The target was a type II toxin-antitoxin system PemK/MazF family toxin from an unclassified Sphingomonas.

Target sequence: MPLPYHPKPGTIVFCDYSTGFRPPEMIKRRLAVTISPKLKRRNDLVTVVPLSTTAPVPTESWHVEMPEDIPEPWGPGPRWAKCDMVATVGYARLNLPHSKHPVTGARRYHQIEIDPAQVDRLRRAVAAAIGLVIEA

Starting binder: NSKEESAAKLRAIAKQIKAEAKKEGIPYTKGEKLFAYFESLYKKDGAALTNKTILEEILQVFEIFAGQQDEEDSKELKAQIKIIKRLLKKV

Backbone model:
């Protein structure tokens, strides 16, 4: 079931890595951040970086600590964008983050967007991961 | 069973929104993608939802995507949001 529209860059989405990916690639369902705009003549694809609760040791130029709190059920606490694990995925892997009411089953959708400066940081971290040096 | 009931309610609501859009001369191309997304969700993991709850969920997602699109691309979604809000007043 594909996400119906291209999410704005910086949107936090739920991404399903559980099929088609193989270790040591990302293989779990987890939050990710979209970093690509909708490109002309490209259908239903978006580039994402996964979020992890595991702090990298040591921190590299392709890691970004995320300042945004994420609501329940994902909870607060620091997350790291692992920008070396960048992937272009189909909308079918994506959902808007939502929680379900335990009694009624009604869904509450969460719109979580990082600011444009943070999107630029993620894009620069991807560039570092692919060996591109971007001058300040 | 409850998944099929909510999916059937969703289809009836989508048909009603499409009919209202046609009466007002509003395009319905973006709405079809959004309803296909919901139909898939409800078939996989749906509870026995009321028409009011389904309309409220639809409204949330339509408002999210309308807020993310540029002004021209959001026009159809914003017009459909008005229809959804009118239907909510009736339930």
């Amino acid at each position: 079931m594909p996400l119906p529209y291209h999410p704005k860059p910086g949107t936090i989405v739920f991404c399903d890595y559980s099929t088609g990916f193989r270790p040591p690639e990302m293989i779990k369902r987890r939050l990710a951040v979209t970093i690509s705009p909708k490109l002309k003549r490209r259908n239903d694809l978006v580039t994402v970086v996964p979020l992890s609760t595991t702090a990298p040791v040591p921190t590299e130029s392709w890691h970004v600590e995320m300042p945004e709190d994420i609501p329940e059920p994902w909870g607060p606490g620091p997350r790291w964008a692992k920008c070396d694990m960048v992937a272009t995925v189909g909308y079918a892997r994506l959902n808007l983050p939502h929680s379900k009411h335990p009694v009624t089953g009604a869904r509450r959708y969460h719109q979580i967007e990082i600011d444009p400066a943070q999107v630029d940081r993620l894009r620069r971290a991807v560039a570092a991961a692919i060996g591109l040096v971007i001058e300040a | 069973n409850s998944k099929e009931e909510s999916a059937a309610k969703l289809r009836a609501i989508a048909k009603q929104i499409k009919a209202e859009a046609k009466k007002e001369g509003i395009p319905y191309t973006k709405g079809e993608k959004l309803f296909a997304y919901f139909e898939s969700l409800y078939k996989k993991d749906g509870a026995a939802l009321t028409n009011k709850t389904i309309l409220e969920e639809i409204l949330q997602v339509f408002e999210i995507f309308a807020g993310q699109q540029d002004e021209e691309d959001s026009k159809e979604l914003k017009a459909q949001i008005k229809i959804i809000k009118r239907l909510l007043k009736k339930v």

All structures and all effects on binding described here were computed rather than measured.

The first candidate, S40E with G67S and Q69L, was judged a better binder than the starting design in the prediction. On the binder's second helix, E40 lay against target P2, where serine had met M1. On the third helix, S67 supplied a hydroxyl that glycine lacked and hydrogen-bonded to target Q111. In the following loop, L69 settled against target Y5, which glutamine had only grazed. Any of these could have helped, and all were carried forward.

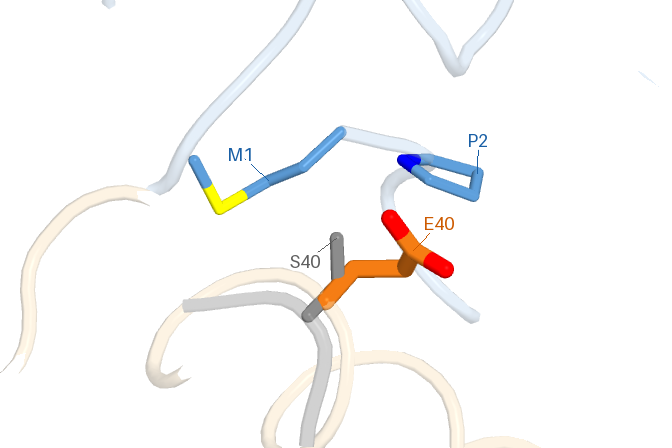
S40E near target M1 and P2, with the old side chain gray, the new one orange and target residues blue. Dashes in these pictures mark polar contacts in a single prediction; some don't hold up in repeat predictions, and the text doesn't count them.

For L34V with A36E, both on the second helix, the predicted change in binding was an increase. Leucine had rested on target P4 and Y5, whereas valine hardly reached P4, and position 36 made no lasting contact in either form. Nearby, binder Y37 came to lie against target L96 and Y109, so the benefit may have been indirect. Both replacements were kept.

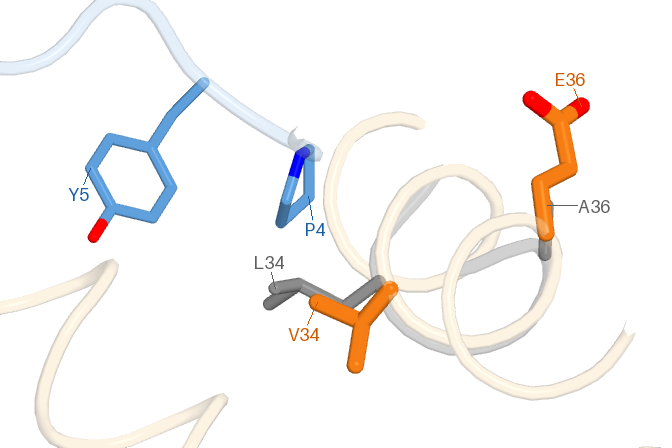
L34V and A36E with target P4 and Y5.

E40L with Q60M, compared with the running best, was predicted to reduce affinity. L40 touched target M1 and P2 much as glutamate had. On the third helix, Q60 had hydrogen-bonded to the backbone of target R107 and Y109, while methionine merely lay against R108 and Y109. Losing an amide paired with the edge of a target strand was the likelier cost, and the candidate was dropped.

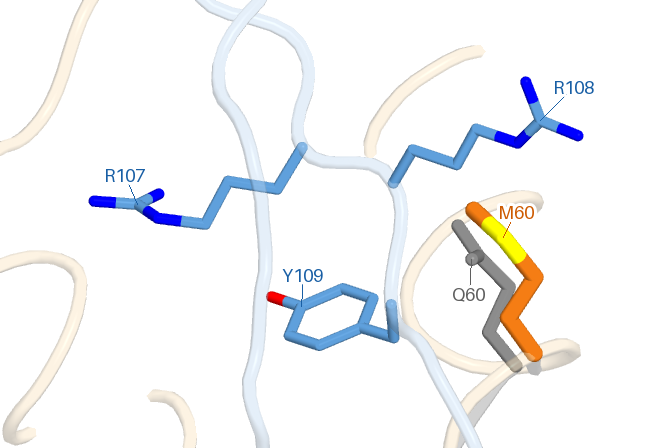
Q60M beside target R107, R108 and Y109.

Following K33S and E57W, modelled binding was greatly reduced. The complex could not be placed reliably, so only the former contacts offered clues. Binder K33 had leaned on target P4, and E57, on the third helix, had held target R107 through a salt bridge and a hydrogen bond to its backbone. Tryptophan could not supply that negative charge. Neither replacement was kept.

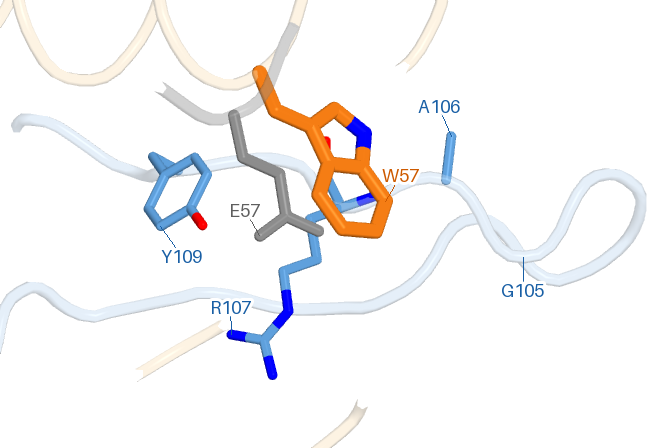
E57W with target G105, A106, R107 and Y109.

With L49T and F65S, predicted binding improved. In the loop between the binder's second and third helices, leucine had touched target G105; threonine instead nestled against T104, and their backbones formed a hydrogen bond. On the third helix, S65 kept phenylalanine's contact with target Y5 but gave up P4. Binder Y37 also gained a hydrogen bond to target Y109. The smaller residues may have let the binder seat better, and this candidate became the running best.

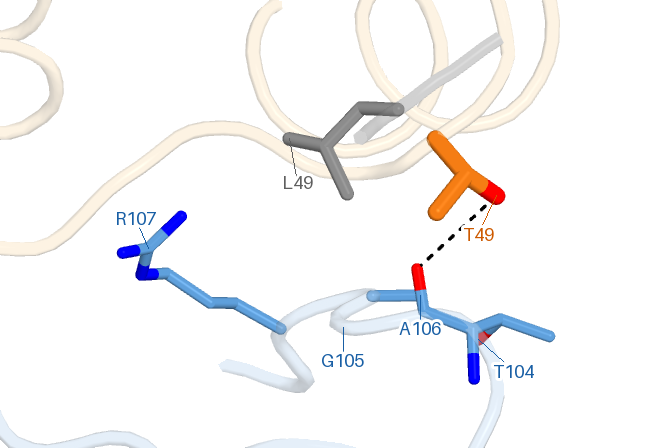
L49T near target T104, G105, A106 and R107.

The candidate carrying A8K and L41Q was judged about equivalent to the running best in predicted binding. Position 8, on the binder's first helix, stayed clear of the target. On the second helix, Q41 preserved leucine's contacts with target M1 and R107 and added a hydrogen bond to N95. That gain was perhaps offset as binder D45 lost its salt bridges to target K100 and R107. The running best stood.

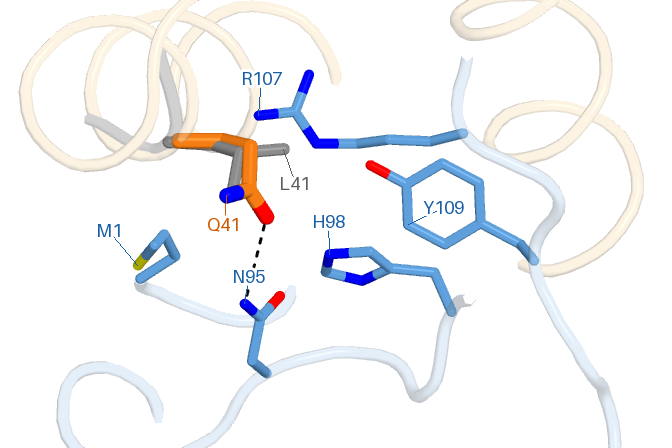
L41Q among target M1, N95, R107 and Y109.

For E36F with D45I, the computed change in binding was a decrease. F36 rested on target P2, which glutamate had only brushed. Late in the second helix, however, D45 had paired with the positive charges of target K100 and R107, and isoleucine touched only M1. The new nonpolar contacts apparently did not repay the lost salt bridges, and the pair was discarded.

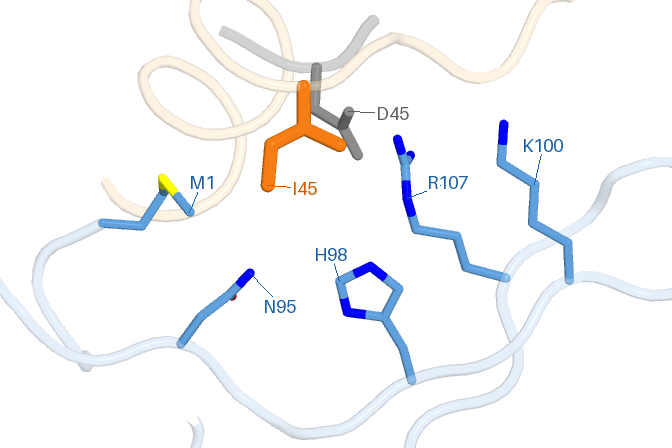
D45I with target M1, K100 and R107.

E40Q, E57V and V61F together were predicted to reduce affinity sharply. No dependable arrangement of the complex emerged. Valine removed the charge that binder E57 had offered target R107. Phenylalanine may also have crowded the site where V61, on the third helix, had fitted against target L96 and Y109. The part played by E40Q was unclear, and none was retained.

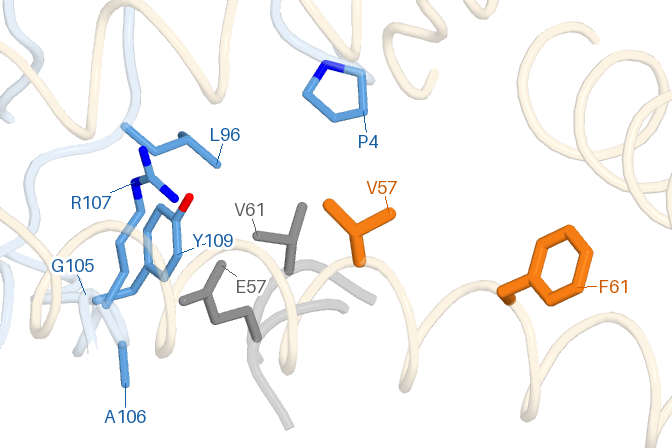
V61F and E57V, laid onto the earlier design's pose, near target L96, R107 and Y109.

Following Y37H and Q68E, modelled binding fell steeply. Binder Y37 had spanned target M1, P4, N95, L96 and Y109, hydrogen-bonding to N95 and Y109. The smaller histidine kept M1 and N95 and bonded to the backbone of P2, but lost the rest. On the third helix, Q68 had bonded to the backbone of target K8; glutamate bonded to Q111 instead and brought a like charge near E113. Lost packing and repulsion were both plausible causes, and the candidate was rejected.

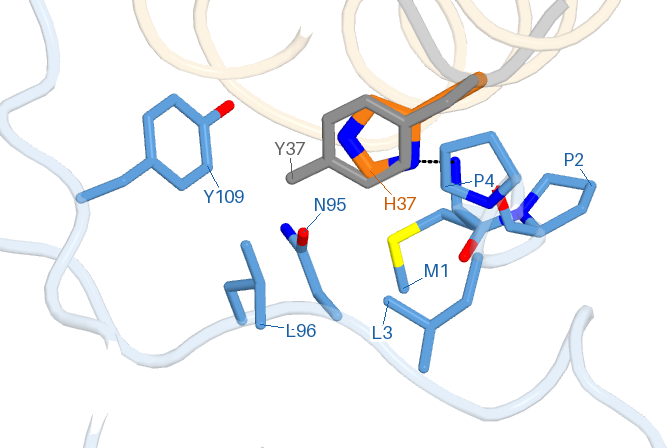
Y37H among target M1, P2, P4, N95, L96 and Y109.

With V34L and L41E, predicted binding suffered badly. The restored leucine at binder position 34 touched target P4, as valine had. E41 gave up leucine's packing against target M1 and R107, leaving a hydrogen bond from its backbone to R107. Since glutamine had been tolerated here, the negative charge was suspect. The running best was unchanged.

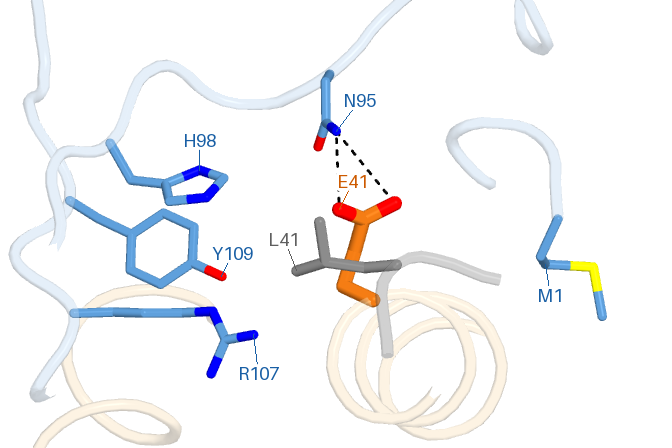
L41E near target M1, N95 and R107.

The candidate combining Y37V, G46H and E57D was judged far worse than the running best in modelled binding. V37 reached only target P2 and P4. H46, in the binder's loop, lost the hydrogen bond that glycine's backbone had made to target R107. D57 kept its charge but scarcely reached R107, suggesting that glutamate's length mattered too. The damage could not be apportioned, and all were dropped.

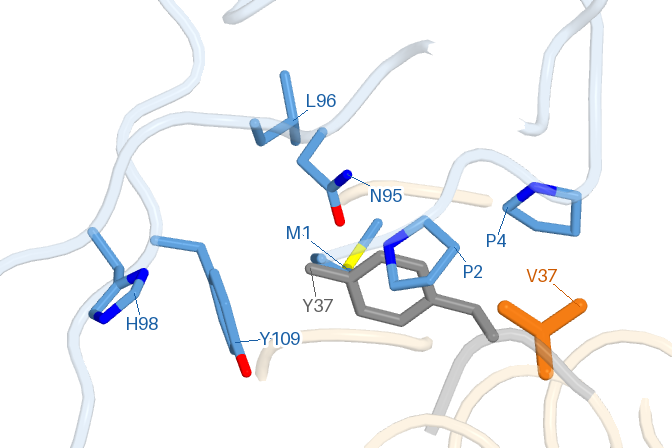
Y37V with target P2, P4, N95, L96 and Y109.

For K30Y with T49Y, the predicted change in binding was a large decrease. On the second helix, Y30 lay against target Y5 in place of the hydrogen bond from lysine's backbone. Y49 abandoned target T104 for hydrogen bonds to R107 and the backbone of G105. The binder shifted, pulling its V34 and Y37 off target P4, so the bulky rings may have gained local contacts at the expense of overall fit. Neither was adopted.

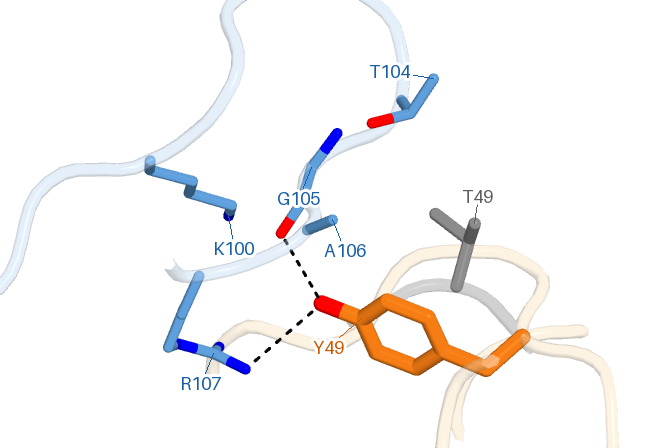
T49Y beside target T104, G105 and R107.

T49S with Q60N, compared with the running best, was predicted to weaken binding. Serine kept the backbone hydrogen bond to target T104 but, lacking threonine's methyl group, no longer packed there. The shorter N60 still bonded to the backbone of target Y109 but not to that of R107. Both trimmed contacts could have contributed, and the candidate was set aside.

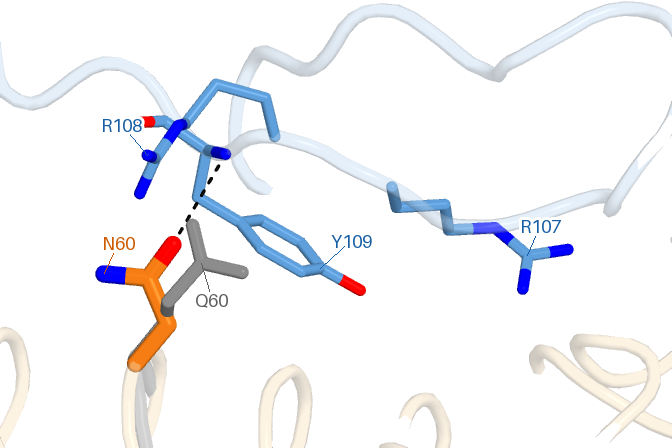
Q60N with target R107, R108 and Y109.

Following K33A and L41E, computed binding was much reduced. Alanine barely reached target P4, where lysine's long chain had covered P4 and Y5. E41 again lost the packing against target M1 and R107, strengthening the suspicion against it without isolating it. Both were discarded.

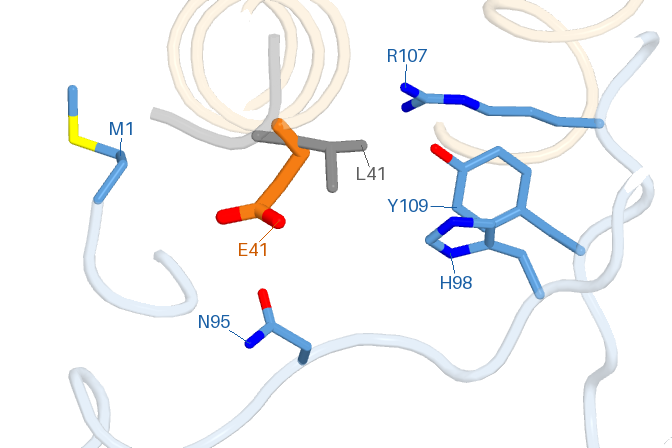
L41E among target M1, N95, R107 and Y109.

With A48T and E57W, predicted binding suffered severely, and the model found no trustworthy placement for the binder. Its loop residue A48 had only skimmed the target from T104 to R107, whereas E57 had been salt-bridged to R107. The recurrence of this collapse with tryptophan at 57 pointed toward that replacement. The running best remained.

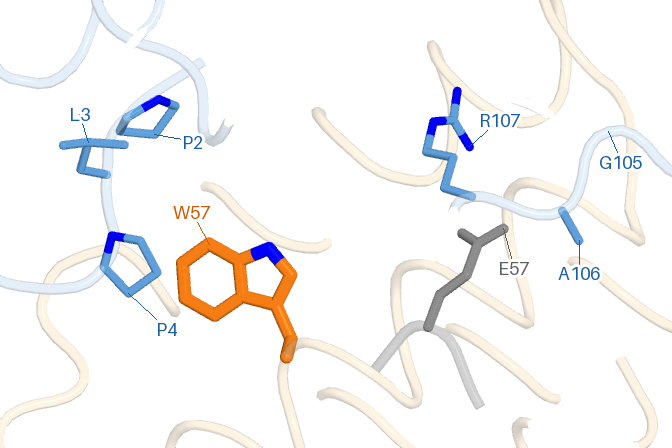
E57W, laid onto the earlier design's pose, near target G105, A106 and R107.

The candidate with K33R, L41E and S67D was judged a far weaker binder than the running best in the prediction. R33 kept target P4 but left Y5. E41 hydrogen-bonded to target N95 yet once more lost M1 and R107. D67 retained serine's bond to target Q111 while placing a negative charge near E113. Poorer packing and repulsion may have combined, and none was carried forward.

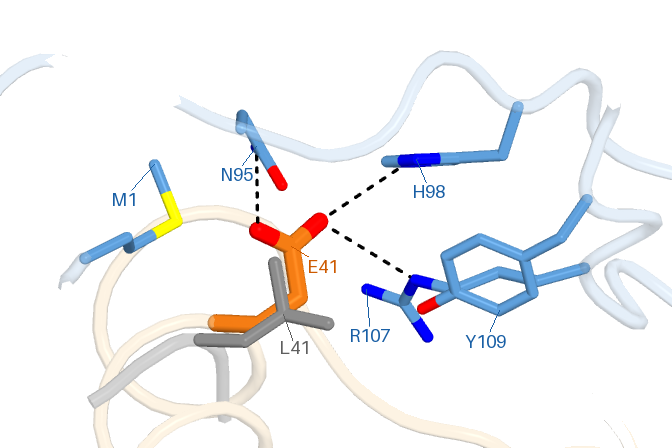
L41E with target M1, N95, H98 and R107.

For K33L, A48P and Q60D, the computed change in binding was a decrease. L33 touched target P4 but not Y5, and P48 only grazed target R107. D60 bonded to the backbone of target Y109 but missed that of R107, as asparagine had, again suggesting a need for glutamine's reach. This candidate was also dropped.

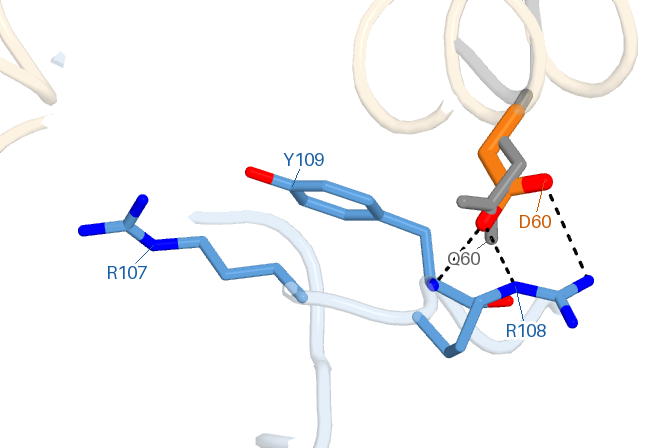
Q60D beside target R107, R108 and Y109.

The best design overall therefore carried L34V, A36E, S40E, L49T, F65S, G67S and Q69L. It was predicted to bind far better than the starting design, with a confidently modelled interface.

Final binder: NSKEESAAKLRAIAKQIKAEAKKEGIPYTKGEKVFEYFEELYKKDGAATTNKTILEEILQVFEISASQLDEEDSKELKAQIKIIKRLLKKV

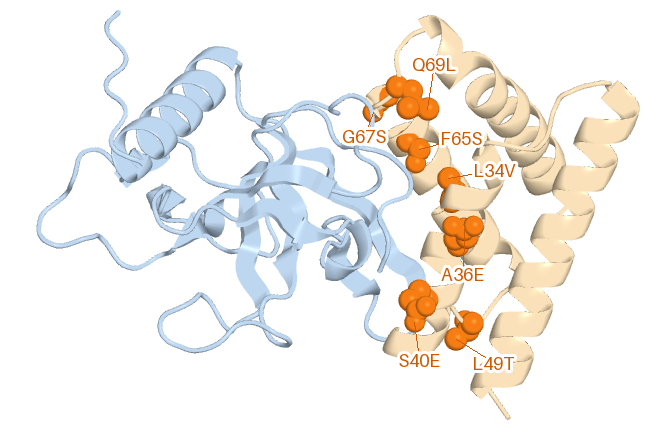
The whole final complex, with the target pale blue, the binder pale orange and side chains that differ from the start as orange spheres.

Although replacements were never tested singly, the predictions favored a consistent pattern. Around target K100 and R107, they favored acidic binder residues, D45 and the long E57, together with Q60 to hydrogen-bond to the backbone of target R107 and Y109. They favored a large aromatic residue, Y37, to span the target's N-terminal segment and its L96 and Y109, with compact V61 alongside. The binder's K33, V34, S65 and L69 covered target P4 and Y5, its T49 suited target T104, and neutral polar S67 and Q68 suited the region of target K8 and Q111. Position 41 accepted leucine or glutamine. The predictions disfavored candidates with glutamate at 41, acids at 67 or 68 near target E113, added rings at 49, 57 or 61, or shortened side chains at 37, 57 or 60.